The target is an HxlR-family transcriptional regulator from Streptomyces: MAKGSTMTRGRARDTEVCGVTAAIAVIDGKWKTALLWLLESGPHRPAELRRRLPGLSEKVLTQALREMAEDGLVHREVYDVLPLKTEYSLTDVGRELSELLGPVSDWGHRRLERLSGDRVAP

The starting binder is a nanobody: QVQLVESGGGLVQSGDSLRLSCTASGRISNFLFMGWYRQAPGKRRELVADIMPLGEPYYADSVKGRFTISRDNTKDTVYLQMNSLKPEDTAVYYCNAKLRPFGPGYWGKGTQVTVSS

Predicted complex (target, then binder):
């Protein structure tokens, strides 16, 4: 039984040992990095996110956005208008993480180029 | 170094159309993310539209149904077709491009669009 009411925790074996592990835990899963990236350009309604990410179901999107909000990465704004309008945007924390993913993306992209160079060109 | 060159701005009347284009030049090609921002006097720069090669375009609410973004990936060129222009669309329009997710962004110098009533 964990005393999680006062602690932020990940599901890694020991998230207090490594900050990198803690950071990866908040973007774990298939869609969260893509969502961070899309939200860099500005607020999006859930339907807009789904249209830009083919294959992303409403159920999976809703769960991912909920988890990202709980982790402090996104902000959910509900406008009191008709029809009801909900938008998601990056928090300052989410934008900071997104910026830090730039060098990681560069490294990953160079890896993809090396793997492509080891195979017959498509 | 990448350079973005916008064109197609100008002075038009309310209800008119304009087509902006932006071409990226340099040794880098196949931008993943291209888009348009605008800045009116005394206001912050705001996203107008963006587009990825395989995904649906994204539009700001203020331009939906009136503006259409498209791109020619073979020329690293993005277009913004602006129909039913309103005086509120008056701004400097800036092209933006990114090579990859989370990568650095590149900006053009901007092109003026002025819509008179």
């Amino acid at each position: 039984m964990a005393k999680g009411s006062t602690m932020t925790r990940g599901r890694a074996r020991d998230t207090e040992v490594c900050g990198v592990t803690a950071a990866i835990a908040v973007i774990d899963g298939k869609w969260k990095t893509a969502l961070l990236w899309l939200l860099e350009s500005g607020p999006h309604r859930p339907a807009e996110l789904r249209r830009r990410l083919p294959g992303l179901s409403e159920k999976v999107l809703t769960q991912a956005l909920r988890e990202m909000a709980e982790d402090g990465l996104v902000h959910r704004e509900v406008y009191d208008v008709l029809p009801l309008k909900t938008e998601y945007s990056l928090t300052d924390v989410g934008r900071e993480l997104s910026e830090l993913l730039g060098p990681v993306s560069d490294w990953g992209h160079r890896r993809l180029e090396r793997l492509s160079g080891d195979r017959v060109a498509p | 170094q990448v350079q973005l060159v916008e064109s197609g701005g100008g002075l038009v009347q309310s209800g008119d159309s304009l087509r902006l284009s932006c071409t990226a030049s340099g040794r880098i090609s196949n931008f993943l993310f291209m888009g348009w921002y605008r800045q009116a006097p005394g206001k912050r720069r705001e996203l107008v539209a963006d587009i990825m090669p395989l995904g649906e375009p994204y539009y700001a609410d203020s331009v939906k149904g009136r503006f259409t973004i498209s791109r020619d990936n073979t020329k690293d060129t993005v277009y913004l077709q602006m129909n039913s222009l309103k005086p509120e669309d008056t701004a400097v329009y800036y092209c933006n491009a990114k090579l990859r997710p989370f990568g650095p962004g590149y900006w053009g110098k901007g092109t003026q669009v002025t819509v008179s009533s």

The site is mostly helical. Binder residues from CDR1 and CDR3 gather around target Trp37, and CDR3 extends to target Ser105, Asp106 and His109. CDR2 and the nearby framework face a charged patch that includes target Glu48 and Arg52.

None of these binders has been made or tested, so all structures and binding effects are predictions. Numbering is sequential along each chain and follows no antibody scheme. Each step edits the best binder so far, called the template.

Binder Asp50 forms a hydrogen bond to target Ser41 and a salt bridge with target Arg52. What happens when p.Asp50Glu lengthens it by one carbon? Predicted affinity decreases sharply, and the variant cannot be placed reliably on the target. Since the charge is unchanged, the reach of the side chain probably matters.

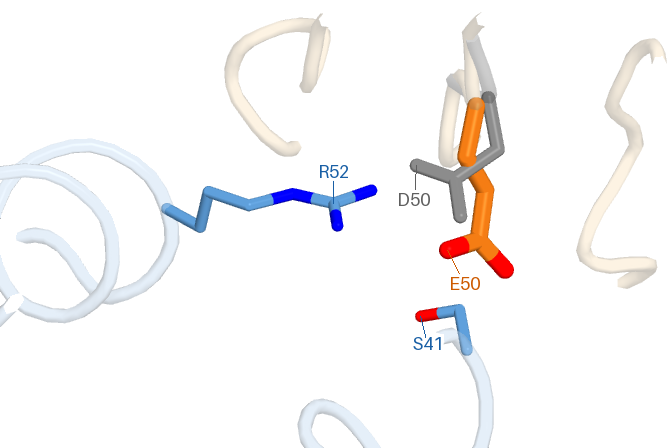
The p.Asp50Glu variant laid onto the earlier pose, with the old side chain gray, the new one orange, and target Ser41 and Arg52 blue. The close-ups each come from a single predicted structure, whose polar contacts are dashed; the discussion ignores those that don't recur across predictions.

Binder Leu32 and Pro101 both rest on target Trp37, and the proline's backbone hydrogen-bonds to target Ser105. How does p.Leu32Val/p.Pro101Trp fare? It is predicted to bind more weakly. No dependable pose emerges, but shrinking one neighbor of the target's tryptophan while enlarging another may spoil the fit around it.

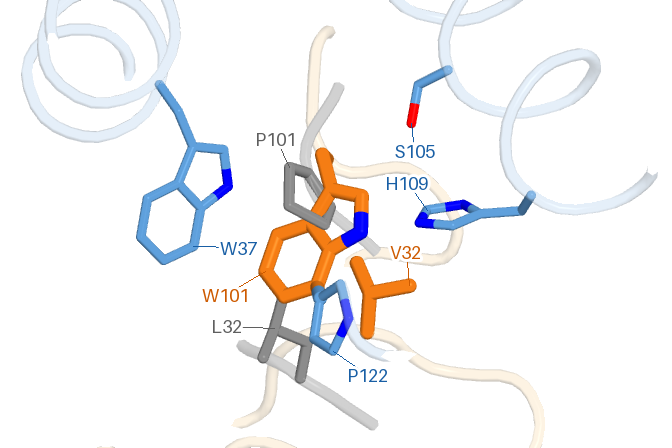
Edits p.Leu32Val/p.Pro101Trp with target Trp37, Ser105 and His109.

Binder Met52 lies against target Arg52, while binder Arg100 pairs with target Asp106 and touches target His109. What if they change along with the proline on target Trp37, in p.Met52Leu/p.Arg100His/p.Pro101Leu? The combination is computed to be unfavorable. Its pose is uncertain, though a short, mostly neutral histidine would be unlikely to keep the arginine's salt bridge.

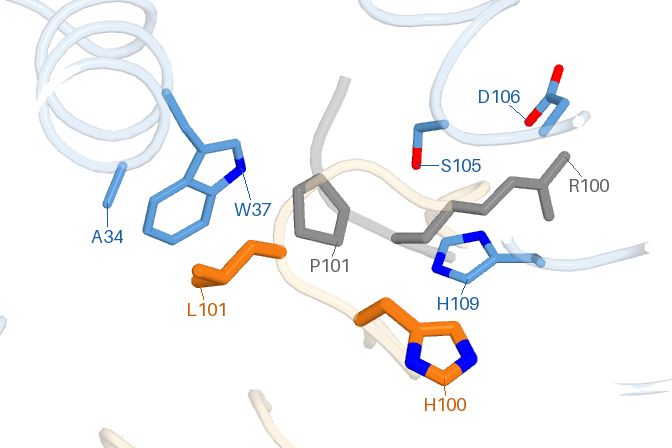
Edits p.Arg100His/p.Pro101Leu with target Trp37, Asp106 and His109.

Binder Glu56 has a backbone hydrogen bond with target Arg52. What comes of p.Leu32Thr/p.Glu56Gly/p.Pro101Phe, which also replaces the leucine and proline on target Trp37? These edits are predicted to diminish binding. There is no trustworthy structure to inspect, but adding a glycine and removing a proline could loosen both CDR2 and CDR3.

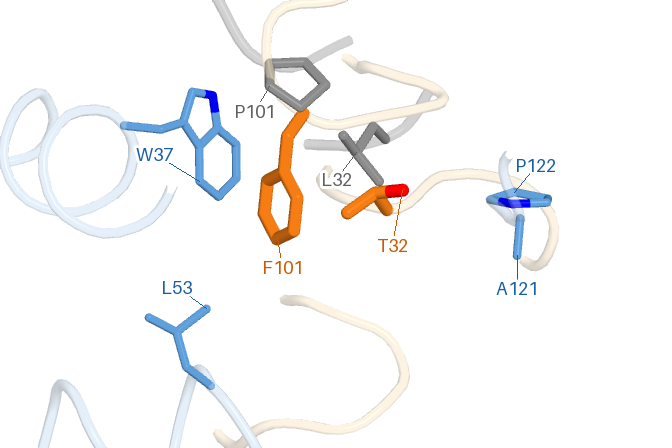
Edits p.Leu32Thr/p.Pro101Phe with target Trp37 and Leu53.

What does p.Arg100Tyr do alone, putting a neutral ring where the binder's arginine meets target Asp106 and His109? Predicted affinity increases greatly, and this variant becomes the template. Binder Tyr100 lies against target Ser105, Asp106 and His109 and hydrogen-bonds to the aspartate. A rigid ring with a polar tip seems to suit this helix better than a flexible charge does. The gain comes even though binder Glu56 and Tyr58 lose hydrogen bonds to target Arg52 and Pro43, respectively.

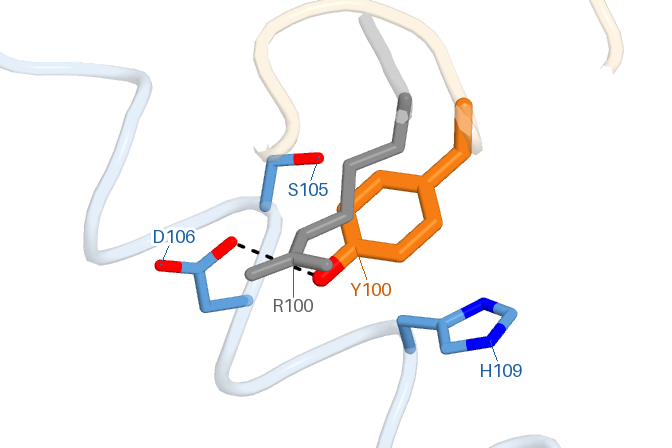
Edit p.Arg100Tyr with target Ser105, Asp106 and His109.

Binder Phe33 touches target Trp37, binder Asp50 pairs with target Arg52, and the new tyrosine bonds to target Asp106. Where does p.Phe33Tyr/p.Asp50Ser/p.Tyr100Phe lead? The variant is predicted to bind much more weakly. Binder Tyr33 keeps the tryptophan contact, but Ser50 offers only a hydrogen bond in place of the salt bridge, and Phe100 retains only target His109. The missing charge and the missing hydroxyl at position 100 are both plausible causes.

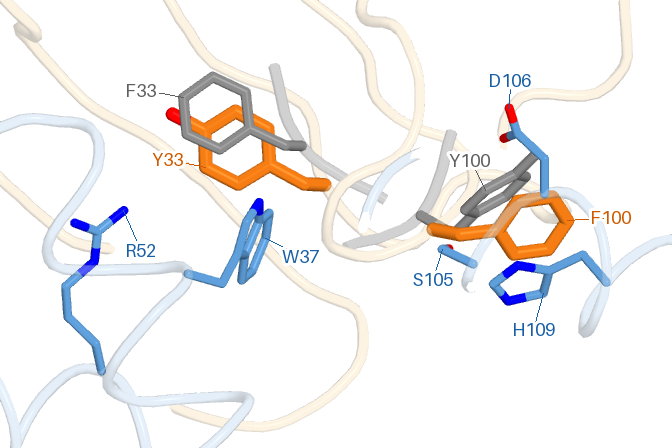
Edits p.Phe33Tyr/p.Tyr100Phe with target Trp37, Asp106 and His109.

In the template, binder Lys98 leans on target Trp37. How does an aromatic side chain serve there, in p.Lys98Tyr? It is computed to be strongly unfavorable. The tyrosine finds no lasting contact with the target, and binder Leu47 parts from target Ser41. Perhaps the ring cannot fit where the slender lysine does.

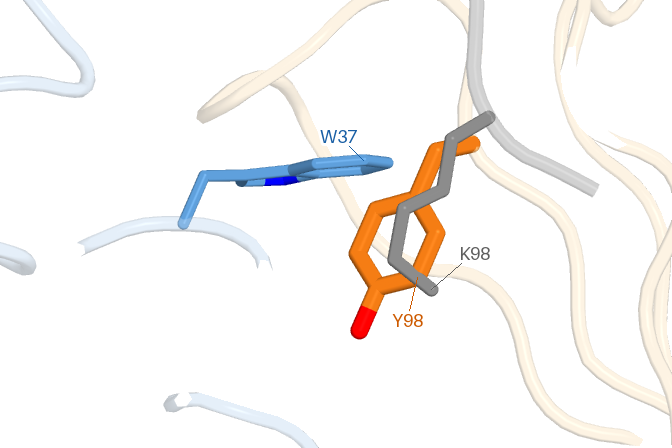
Edit p.Lys98Tyr with target Trp37.

Binder Leu54 grazes target Pro54, binder Tyr58 covers target Glu48 and Arg52, and binder Pro101 still meets target Trp37 and Ser105. What follows from p.Leu54Ile/p.Tyr58Asp/p.Pro101Glu? Predicted affinity decreases steeply. Binder Ile54 makes no stable contact. Binder Asp58 bonds to target His44 and Arg52 but sits near the like charge of target Glu48. Binder Glu101 hydrogen-bonds to target Ser105 and His109, while the neighboring Tyr100 loses its bond to target Asp106. The new polar contacts apparently fail to repay the repulsion and disruption.

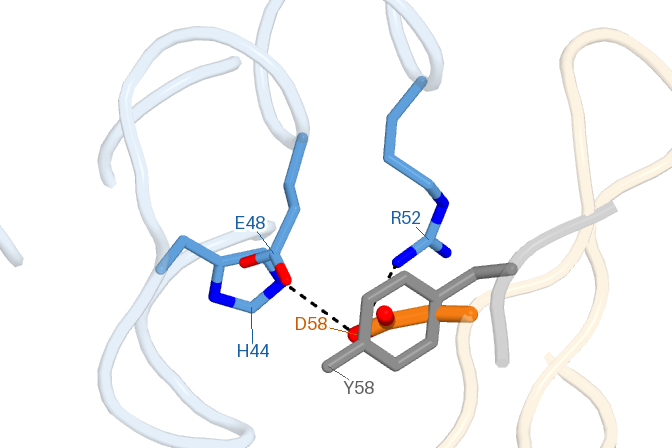
Edit p.Tyr58Asp with target His44, Glu48 and Arg52.

Suppose p.Tyr58Trp/p.Tyr100Ile/p.Pro101Leu replaces the binder's contacts with target Glu48 and Arg52, with target Asp106, and with target Trp37. What is the effect? The set is predicted to diminish binding greatly and yields no convincing pose. Isoleucine cannot supply the tyrosine's hydrogen bond, which may contribute, but this step cannot separate the edits.

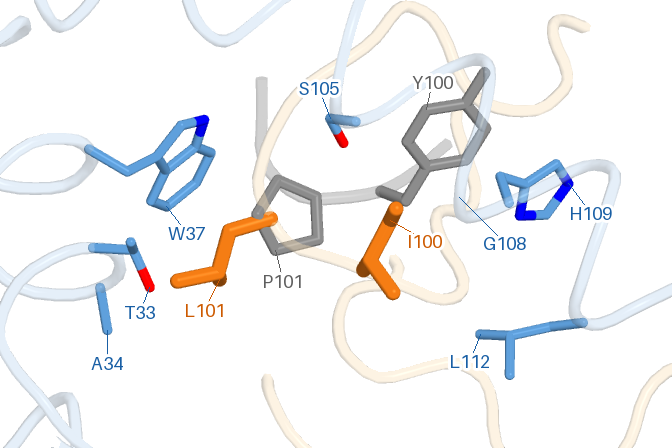
Edits p.Tyr100Ile/p.Pro101Leu with target Trp37, Ser105 and His109.

Binder Gly55 only brushes target Arg51 and Pro54. What does giving it a side chain, with p.Gly55Leu, do? Predicted affinity is essentially unchanged, and the template stays. The leucine does settle against target Arg52 and Pro54, but the added packing may be too exposed to count for much.

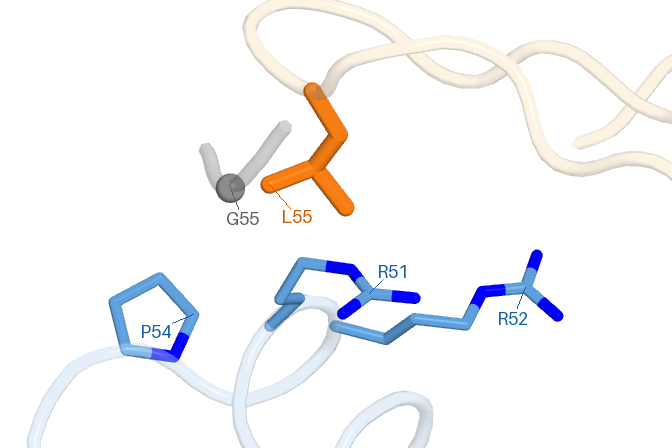
Edit p.Gly55Leu with target Arg51, Arg52 and Pro54.

What about p.Tyr58Thr, which keeps a hydroxyl but removes the binder's ring from target Glu48 and Arg52? This variant is predicted to bind more weakly. Threonine scarcely reaches that arginine, and binder Asp61 loses a salt bridge with target Arg45. The side chain is probably too short to cover the patch.

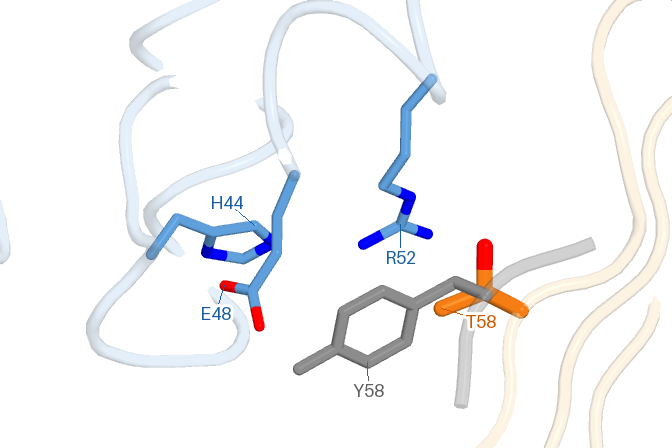
Edit p.Tyr58Thr with target His44, Glu48 and Arg52.

And if the same ring over target Glu48 and Arg52 grows, through p.Tyr58Trp alone? The edit is computed to be about neutral, so the template keeps its tyrosine. Tryptophan lies against target His44 and Arg52 and hydrogen-bonds to the histidine, suggesting that either aromatic side chain can serve. The earlier loss with p.Tyr58Trp/p.Tyr100Ile/p.Pro101Leu therefore likely stems from its CDR3 edits.

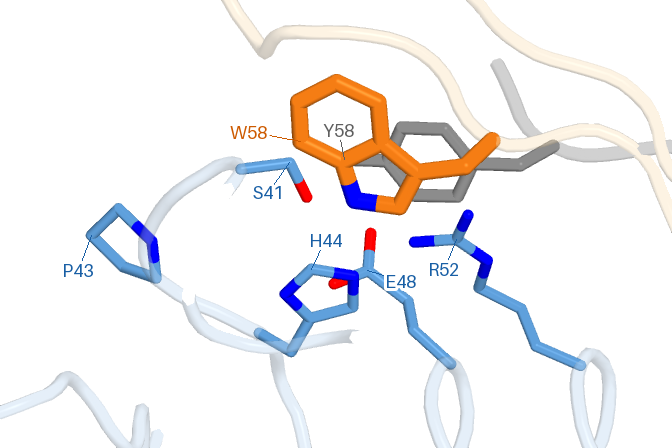
Edit p.Tyr58Trp with target His44, Glu48 and Arg52.

Binder Phe102 nestles among target Thr33, Leu36, Trp37, Glu40, Ser98 and Leu101, next to the proline on target Trp37. How does the site take p.Pro101Trp/p.Phe102Tyr? The pair is computed to be highly unfavorable. Binder Trp101 spreads over target Ala34, Trp37, Leu38 and Leu53, and binder Tyr102 hydrogen-bonds to the target's backbone. However, binder Leu32 and Met52 come away from target Trp37, and binder Asp61 loses its bridge to target Arg45. The extra bulk may gain local contacts by displacing the rest of the binder.

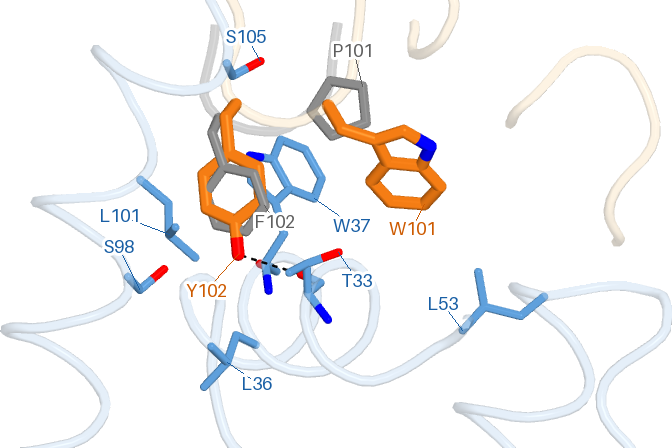
Edits p.Pro101Trp/p.Phe102Tyr with target Thr33, Trp37, Leu53 and Ser98.

Binder Phe33, Met52 and Lys98 all press on target Trp37 in the template. What results from p.Phe33Arg/p.Met52Ile/p.Lys98Gln? Together they are predicted to boost binding, and all three enter the template. Binder Arg33 and Ile52 keep the packing. The arginine also hydrogen-bonds to the tryptophan's backbone and to target Ser41, and binder Gln98 bonds to the tryptophan too. Binder Asp50 and Glu56 regain hydrogen bonds, while the framework sheds a salt bridge and some like-charge contacts. Adding polar bonds while preserving packing may explain the gain, though no single edit can take the credit.

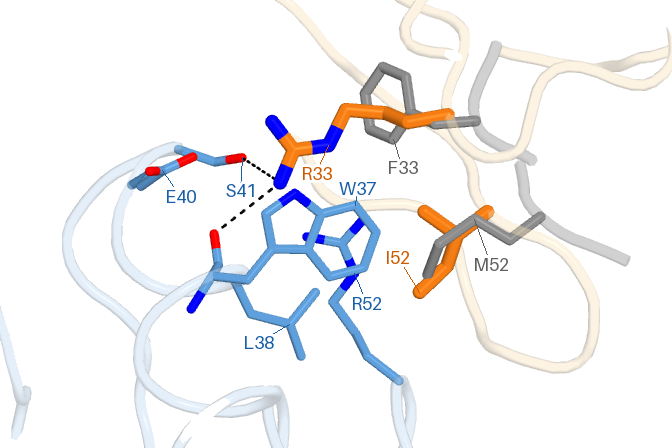
Edits p.Phe33Arg/p.Met52Ile with target Trp37, Ser41 and Arg52.

Binder Tyr58 now touches target Ser41, His44 and Arg52 and hydrogen-bonds to the backbone of target Pro43. What does a positive charge do here, in p.Tyr58Arg? Predicted affinity decreases by a wide margin, and the pose is unresolved. Although target Glu48 could offer a partner, repulsion from target Arg52 and the loss of the ring may outweigh it.

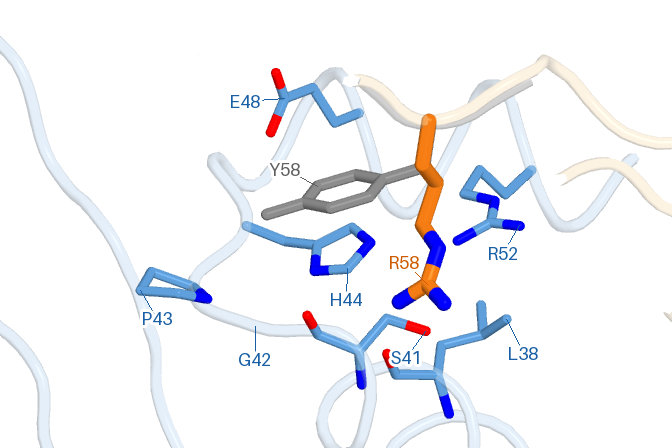
The p.Tyr58Arg variant laid onto the earlier pose, with target His44, Glu48 and Arg52.

Binder Leu32 sits on target Trp37, whereas binder Gly105 has no consistent target contact. How does p.Leu32Phe/p.Gly105Ser turn out? It is predicted to bind more tightly and becomes the template. Binder Phe32 stays on the tryptophan, possibly with better ring-to-ring packing, and the new serine still has no steady partner. The hydrogen bonds regained by binder Asp50 and Glu56 slip away, so the contacts do not fully explain the gain, and either edit could be responsible.

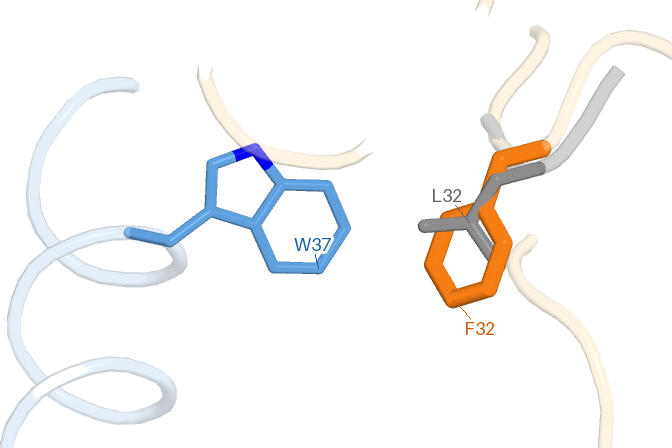
Edit p.Leu32Phe with target Trp37.

The best design overall carries p.Leu32Phe/p.Phe33Arg/p.Met52Ile/p.Lys98Gln/p.Arg100Tyr/p.Gly105Ser. Its interface is modelled with confidence, and it is predicted to bind far more tightly than the starting nanobody.

Its sequence is: QVQLVESGGGLVQSGDSLRLSCTASGRISNFFRMGWYRQAPGKRRELVADIIPLGEPYYADSVKGRFTISRDNTKDTVYLQMNSLKPEDTAVYYCNAQLYPFGPSYWGKGTQVTVSS

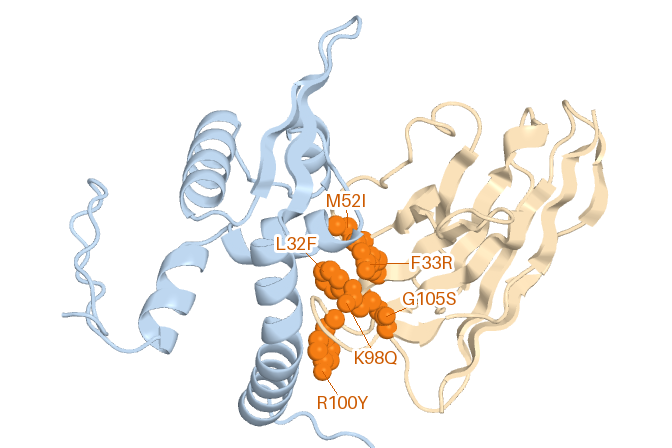
The final complex, with the target pale blue, the binder pale orange, and side chains that differ from the start as orange spheres.

What, then, does this target want? The predictions favor surrounding target Trp37 with packing from binder Phe32, Arg33, Ile52, Pro101 and Phe102, plus a hydrogen bond from binder Gln98. The clearest single preference is for tyrosine at binder position 100, where it lies along the helix and bonds to target Asp106. Facing target Arg52, the predictions favor a short acidic side chain at binder position 50 and an aromatic one at 58. Framework Asp61 and Lys64 add salt bridges, although no edit probes their value.

The predictions disfavor glutamate at binder position 50, tyrosine at 98, and small or charged residues at 58. Every variant that replaces binder Pro101 is also predicted to bind more weakly, though always alongside other edits, so keeping the proline is prudent. New contacts do not by themselves raise predicted affinity, and bulk that pulls other binder residues off target Trp37 is best avoided.